A tyrosine on a helix of the target, a DUF3310 domain-containing protein, lies where both helices of an 88-residue minibinder meet its surface. All structures and binding effects described here are computed predictions, and none has been measured.

Target sequence: MDKPDKPTDPKHYNQLKIQPRDYITKNKLDYNEGNVIKYVSRWRSKNGLEDLYKAKNYLDYLIAEEEAKKPKK

Starting binder: SPGLTPAERRAELEERLRELRARLRRLKKMKRDIKADIRELIRKNPGDESPSHREEFQIYLRALRKTIAQIPQTRRQIRETLRQLAAV

Co-folded model of the target and the binder:
Amino acid sequence: MDKPDKPTDPKHYNQLKIQPRDYITKNKLDYNEGNVIKYVSRWRSKNGLEDLYKAKNYLDYLIAEEEAKKPKK
Amino acid sequence: SPGLTPAERRAELEERLRELRARLRRLKKMKRDIKADIRELIRKNPGDESPSHREEFQIYLRALRKTIAQIPQTRRQIRETLRQLAAV
Repeated sequence: MDKPDKPTDPKHYNQLKIQPRDYITKNKLDYNEGNVIKYVSRWRSKNGLEDLYKAKNYLDYLIAEEEAKKPKK
Repeated sequence: SPGLTPAERRAELEERLRELRARLRRLKKMKRDIKADIRELIRKNPGDESPSHREEFQIYLRALRKTIAQIPQTRRQIRETLRQLAAV
């Protein structure tokens, strides 16, 4: 079984090749977009299901903001 | 609105009020989340002056300012909707 090329935490094999912070800042993602990426990227190695709910929370913020821009019939 | 019965207009305004109150709760929660995230960013990166850290911090600050500004706007909309509902 292959080992990670750049391990900085020997107790984890879930080291991300592209850190979410780098992806978020380089692509100029906003707060809510960035948190969706962060929590979906790290949930298996962090808080599990709780982090999936956090990702959903930020996605719900994005959806609500976008729906608020649409006129009501 | 032209074309609605008083009962239909009351229902329309009540739905609008529910949406605005939900939005206000969401904004207040988001304000707390952003503040907590800022504190955590500072705590986990003491003395970090890197460009990526500064940019992440600015992302959070922009979101906080926007959220704070939207709260009084939403409160005004709630007050106006209540005034309209009282006039039905």

That tyrosine is the target's Y31. The binder's first helix also runs past target Y58 and Y61, while its loop and second helix reach target R21. Each design below makes substitutions in the incumbent, the best binder so far, and is judged against it.

Binder D37, in helix 1, rests against target Y31 and hydrogen-bonds to it and to Y58. True or false: D37V would cost the binder some predicted binding?

Result: True, and the loss is large. The model cannot place this binder on the target with confidence. Valine's side chain cannot hydrogen-bond, so it probably leaves the tyrosine hydroxyls without a partner.

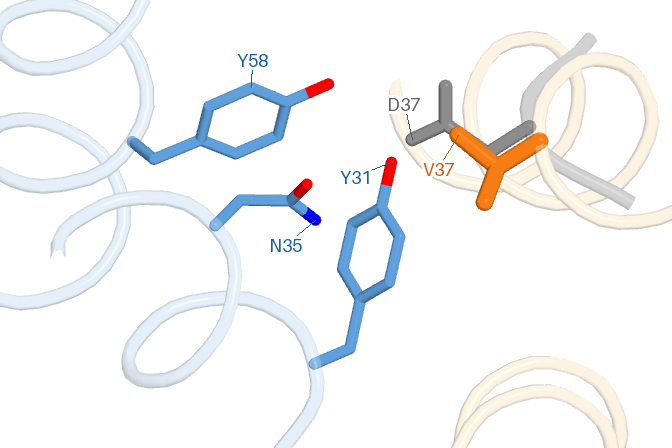
D37V, with the old side chain in gray, the new one in orange, and target Y31, N35 and Y58 in blue. These views use one predicted model apiece and draw its polar contacts as dashes; a bond that most other predictions lack is treated as absent in the text.

D37T replaces the same tyrosine-bonded aspartate with threonine. Before it goes on the order sheet, does it hurt binding?

Result: Yes, predicted binding suffers. Threonine keeps the bond and packing with target Y31 but loses Y58, and binder I59 leaves target D30. Its branched side chain may fit awkwardly here.

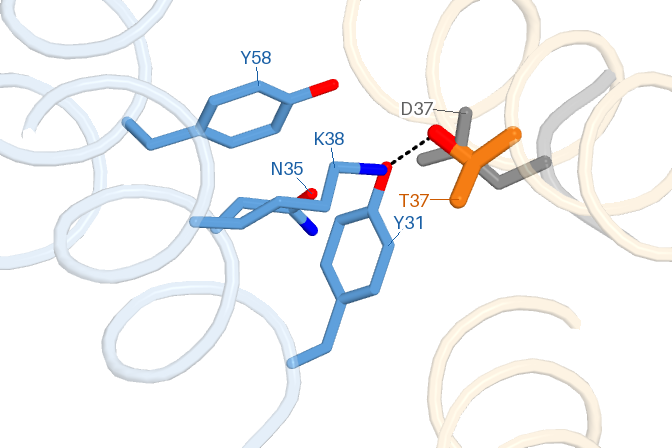
D37T among target Y31, N35, K38 and Y58.

Binder E55, in helix 2, leans on target T25. Is E55T likely to be harmful to binding?

Result: No, it is predicted to be about neutral. Threonine touches T25 too, suggesting that this contact needs neither length nor charge. The incumbent keeps E55.

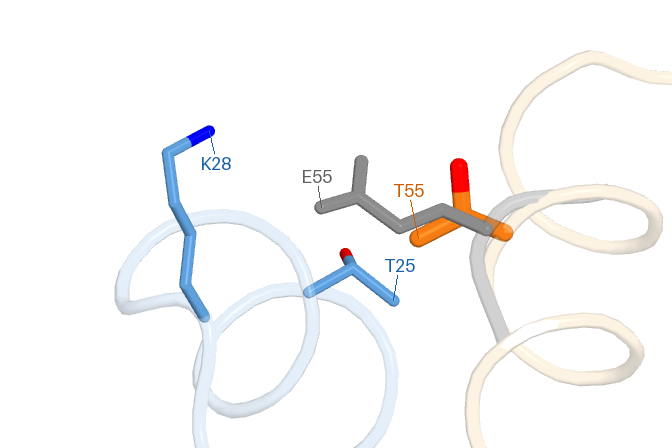
E55T beside target T25 and K28.

Binder I59, in helix 2, lies against target D30 and Y31. How does I59A alter the way the binder recognises the target?

Result: Predicted recognition is essentially unchanged, and the incumbent stays. Alanine only grazes Y31, so isoleucine's bulk seems to contribute little.

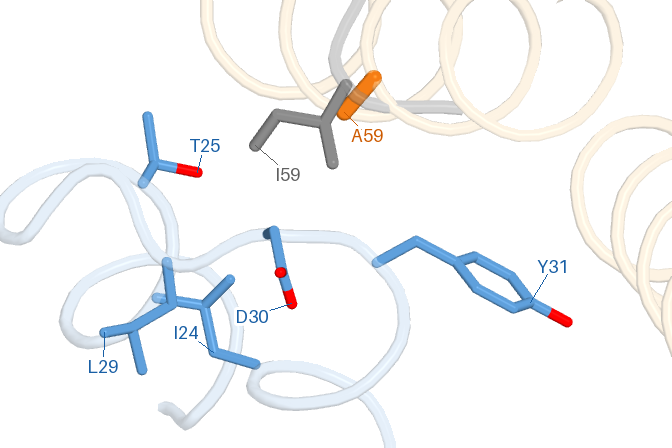
I59A facing target L29, D30 and Y31.

R26P/I59P changes that isoleucine along with binder R26, which lies against target Y61 and A64 from helix 1. True or false: the pair would cost some binding?

Result: True, predicted binding is weaker. The binder shifts, with P26 meeting target Y61 through packing and a backbone hydrogen bond, and P59 scarcely reaching D30 and Y31. Binder M30 gains contact with Y31 and binder K66 pairs with target E65, but binder E56 loses its salt bridge to R21. Either proline could be distorting its helix.

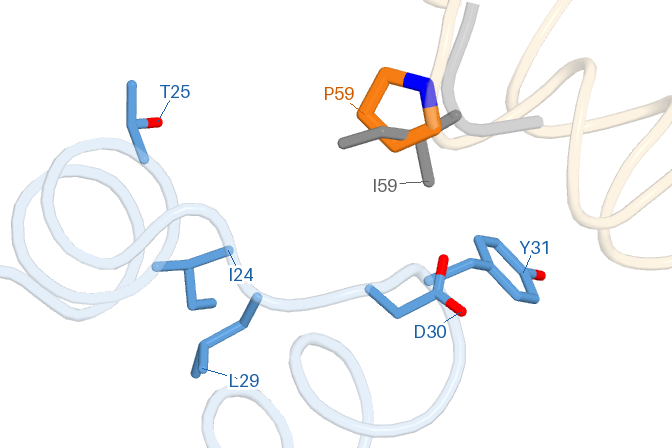
I59P near target L29, D30 and Y31.

In helix 1, binder M30 rests on target Y61 and binder I34 on target Y31. Before ordering M30N/I34W, should we expect it to hurt binding?

Result: Yes, predicted binding suffers badly, and no reliable bound arrangement emerges. Asparagine may be too polar for an aromatic surface, or tryptophan too large; this design cannot separate the two.

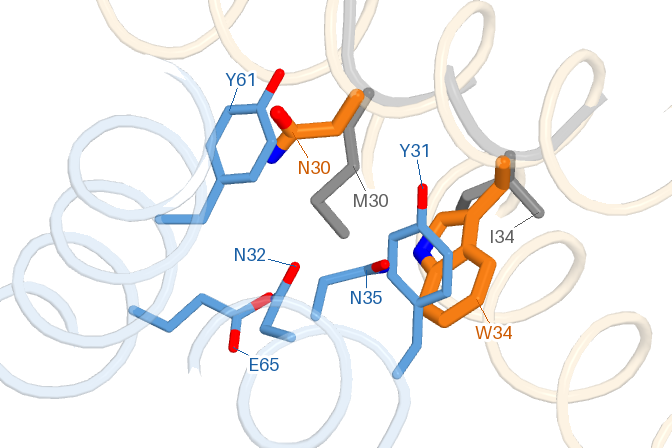
M30N/I34W laid onto the incumbent's pose, with target Y31, N32, N35 and Y61.

Binder L41, in helix 1, just brushes target R21, while I59 sits against target D30 and Y31. Is L41F/I59L likely to be harmful?

Result: No, the predicted effect is roughly neutral, and neither substitution is kept. Leucine reproduces isoleucine's contacts, as a similar hydrophobic side chain might, and F41 makes no lasting contact with the target.

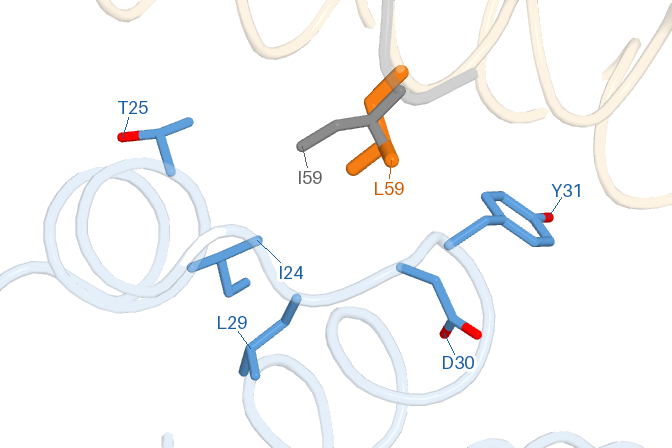
I59L alongside target L29, D30 and Y31.

I59H puts a polar ring where isoleucine meets target D30 and Y31. How does it alter recognition?

Result: Modelled recognition worsens. Histidine only skims target L29, D30 and Y31, and binder E55 comes away from target T25. Since alanine is tolerated, the ring's shape or polarity is a likelier cause than lost packing.

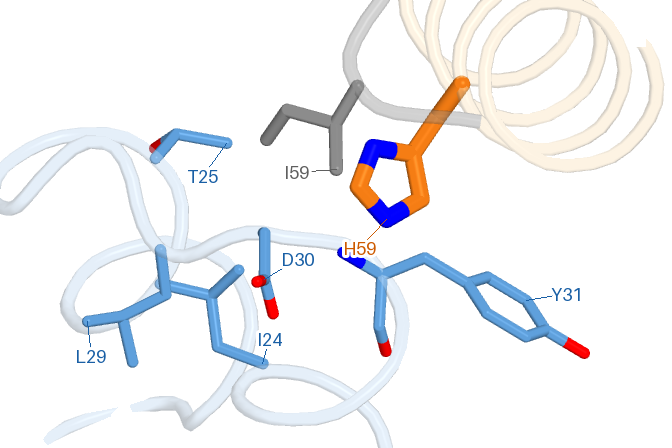
I59H with target T25, L29, D30 and Y31.

Binder I59 and A63, a turn apart in helix 2, both touch target Y31. True or false: I59E/A63I would cost some binding?

Result: True, predicted binding falls sharply, leaving the binder's placement uncertain. Glutamate could repel target D30 and isoleucine could crowd Y31, but neither effect is isolated.

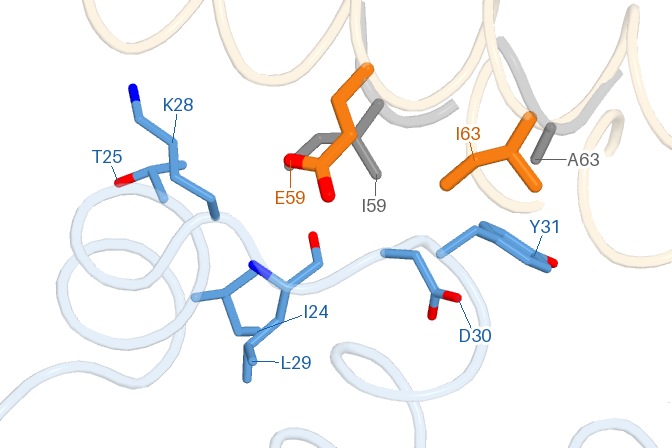
I59E/A63I overlaid on the incumbent's pose, with target L29, D30 and Y31.

Binder M30 contacts target Y61, and binder Y60, in helix 2, contacts target Y31. Before M30Y/Y60L goes on the order sheet, does it hurt binding?

Result: Yes, severely in the prediction, which finds no convincing complex. A rigid ring may not fit at position 30, or leucine may be a poor replacement for the aromatic surface at 60.

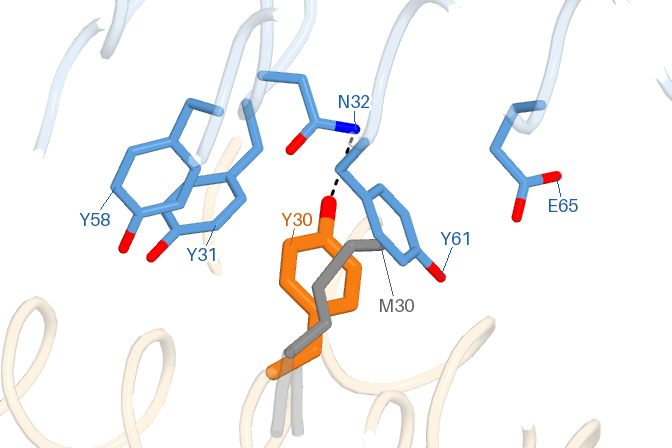
M30Y among target Y31, N32, Y58 and Y61.

Binder A63 sets its methyl group against target Y31. Is A63P likely to be harmful to binding?

Result: Yes, it is predicted to be harmful. Proline still touches Y31, and binder M30 gains a backbone hydrogen bond to target Y61, but binder E55 and I59 lose their packing. Proline lacks the backbone NH that a helix uses, so it plausibly disturbs this stretch of helix 2.

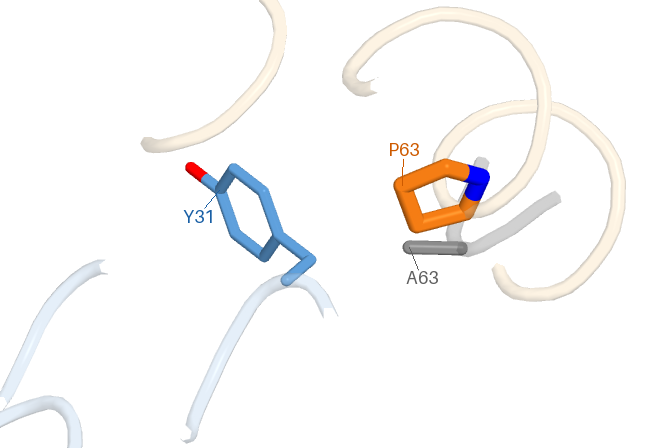
A63P next to target Y31.

Binder M30 lies on target Y61, while binder H53, in helix 2, hydrogen-bonds to target R21. How does M30L/H53F alter recognition?

Result: Predicted recognition improves, and this design becomes the incumbent. L30 packs against both Y31 and Y61 of the target, with a backbone hydrogen bond to Y61, and binder D37 gains a bond to target N35. F53 only grazes R21. Leucine bridging the tyrosines is an appealing explanation, though either substitution could be responsible.

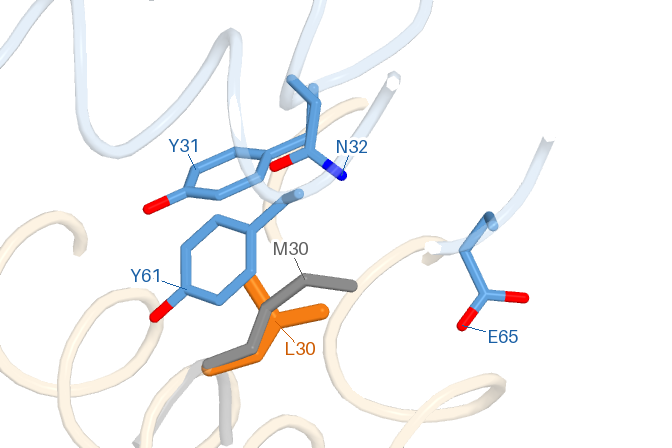
M30L with target Y31, N32, Y61 and E65.

Binder K29, in helix 1, hydrogen-bonds to target N57 and Y61. True or false: K29R would cost some binding?

Result: False; predicted binding is about the same, and K29 stays. Arginine loses those bonds and hardly reaches Y61, suggesting that they add little, perhaps because water competes for them.

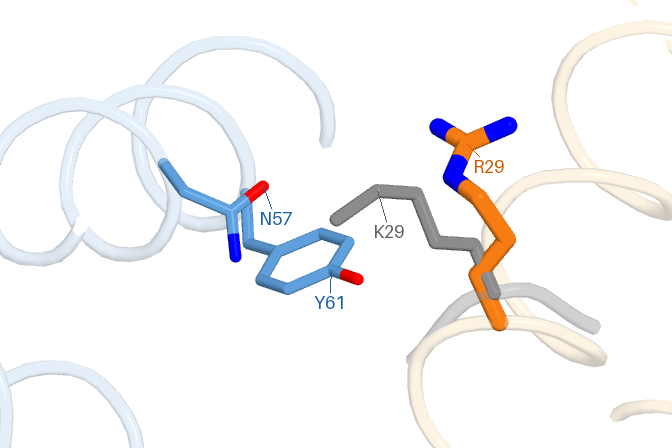
K29R beside target N57 and Y61.

The incumbent's F53 makes only glancing contact with target R21. Before we order F53D, does it hurt binding?

Result: Yes, computed binding suffers. Aspartate forms a salt bridge with R21, yet binder D37 loses its bond to target Y58. The new charge may sit poorly near binder D48 and E56, which already pair with that arginine.

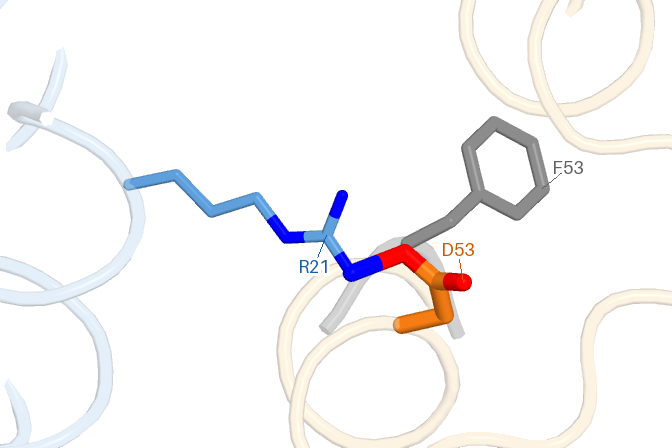
F53D facing target R21.

Binder E19, in helix 1, forms a salt bridge with target K72, and binder A63 touches target Y31. Is E19D/A63V likely to be harmful?

Result: Yes, it is predicted to be very harmful. The shorter D19 scarcely reaches K72, and although V63 still meets Y31, the binder shifts. Binder L30 loses its packing on Y31, binder D33 its backbone bond to Y31, and binder R23 a salt bridge to target E65. Valine may be pushing the surfaces apart, but the shortened acid could also matter.

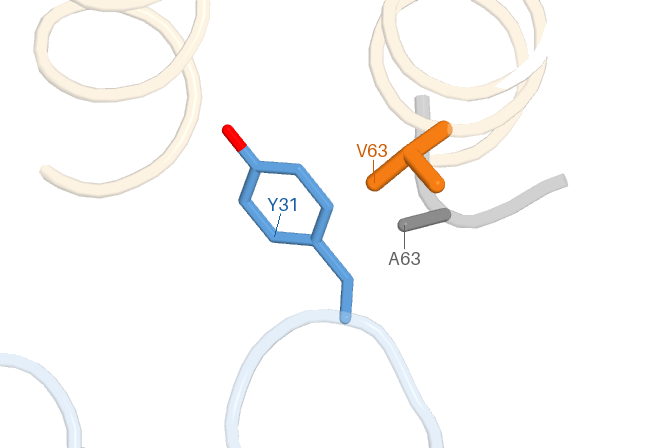
A63V against target Y31.

Binder L30 spans target Y31 and Y61, while D48 in the binder's loop pairs with target R21. How does L30A/D48F alter recognition?

Result: Modelled recognition becomes far worse. A30 touches only Y61, F48 finds no steady partner, and binder D37 loses its bond to target N35. Reduced hydrophobic cover and the missing salt bridge may both contribute.

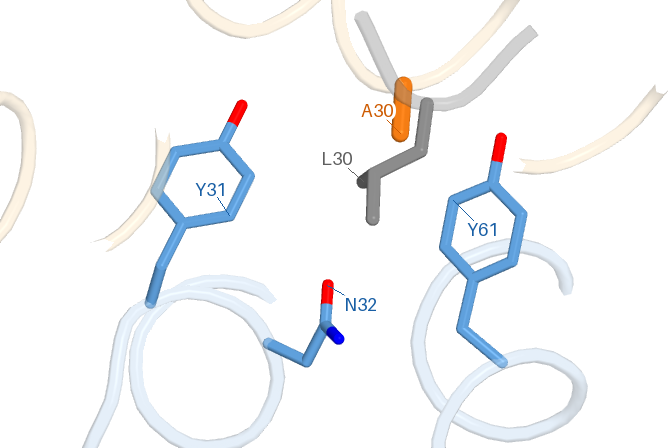
L30A near target Y31, N32 and Y61.

In helix 2, binder F53 brushes target R21, and E56 lies along that arginine in a salt bridge. True or false: F53W/E56W would cost some binding?

Result: True, predicted binding weakens. W53 holds no steady contact, while W56 spreads over target R21, I24 and T25. The binder shifts: its K66 replaces its R23 as the partner of target E65, and its D37 loses bonds to target N35 and Y58. The added bulk apparently fails to repay the lost charge pairing and altered fit.

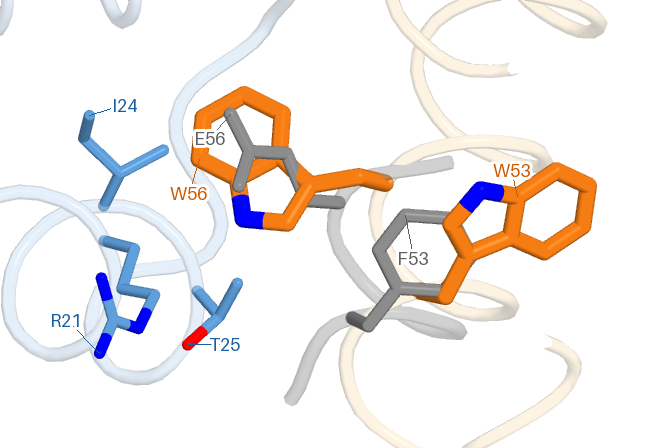
F53W/E56W with target R21, I24 and T25.

Binder I34 presses on target Y31 from helix 1. Before I34F goes on the order sheet, does it hurt binding?

Result: Yes, predicted binding suffers greatly. With no trustworthy placement, there are no contacts to explain why, but the space beside Y31 is probably too tight for another ring.

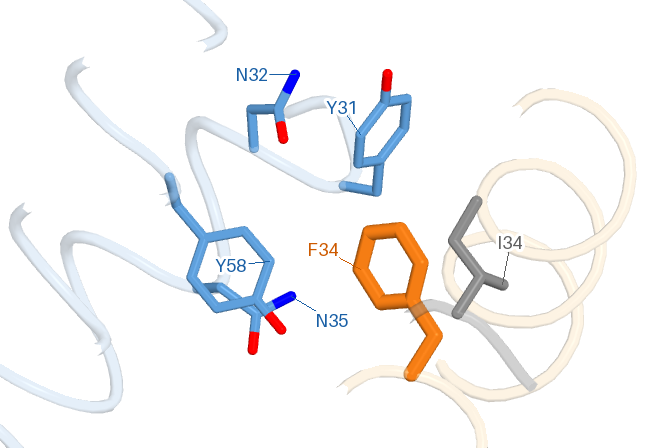
I34F among target Y31, N32, N35 and Y58.

The incumbent's D37 rests on target Y31 and hydrogen-bonds to target Y31, N35 and Y58. Is D37S likely to be harmful to binding?

Result: No, it is predicted to be beneficial, and this design becomes the incumbent. Serine keeps only the packing and bond with Y31, so the contacts alone do not explain the gain. It may supply the hydrogen bond that valine lacks, without threonine's branching or the cost of burying aspartate's charge, although valine and threonine are tested in an earlier incumbent.

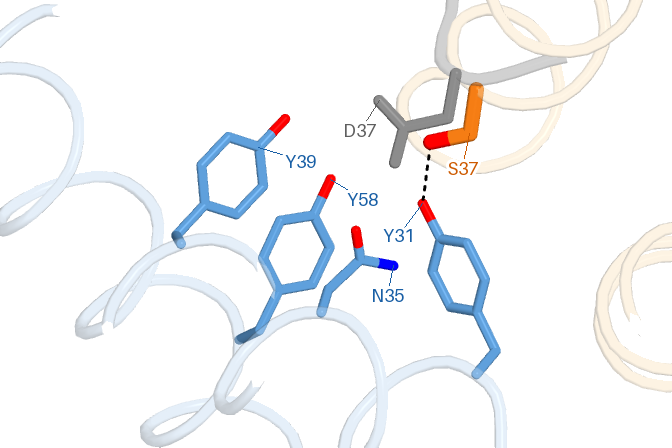
D37S with target Y31, N35, Y39 and Y58.

The best design overall carries M30L/H53F/D37S. It has a confidently modelled interface and ranks far above the start in predicted binding.

Final sequence: SPGLTPAERRAELEERLRELRARLRRLKKLKRDIKASIRELIRKNPGDESPSFREEFQIYLRALRKTIAQIPQTRRQIRETLRQLAAV

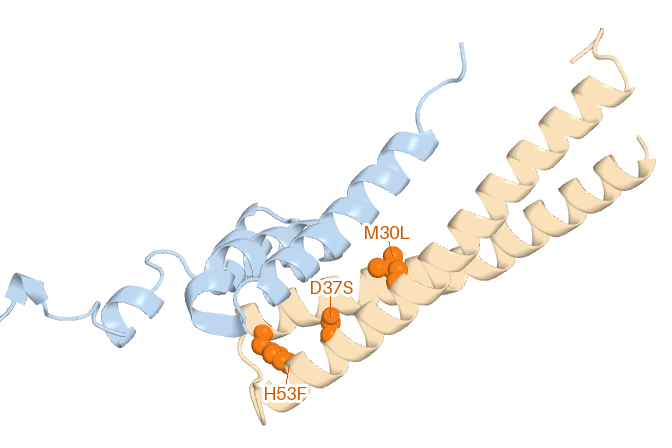
The whole final complex, with the target in pale blue, the binder in pale orange, and side chains that differ from the start as orange spheres.

The predictions favor a binder that fits closely around target Y31, using positions 30, 34 and 37 of helix 1 and 59, 60 and 63 of helix 2. Single substitutions support a small, unbranched hydrogen-bonding side chain at 37 and isoleucine over an aromatic ring at 34. Leucine at 30, reaching target Y61 as well, tyrosine at 60 and a side chain as small as alanine at 63 also look preferable, though that evidence comes mostly from paired substitutions.

Around target R21, the favored arrangement keeps the binder's acids at 48 and 56, again judging from pairs, with phenylalanine preferred to a further acid at 53. Binder positions 29, 55 and 59 are more forgiving, accepting arginine, threonine, and alanine or leucine respectively. The predictions advise against proline in the contact helices, valine or threonine at 37, histidine at 59, and extra bulk crowded against the target's Y31.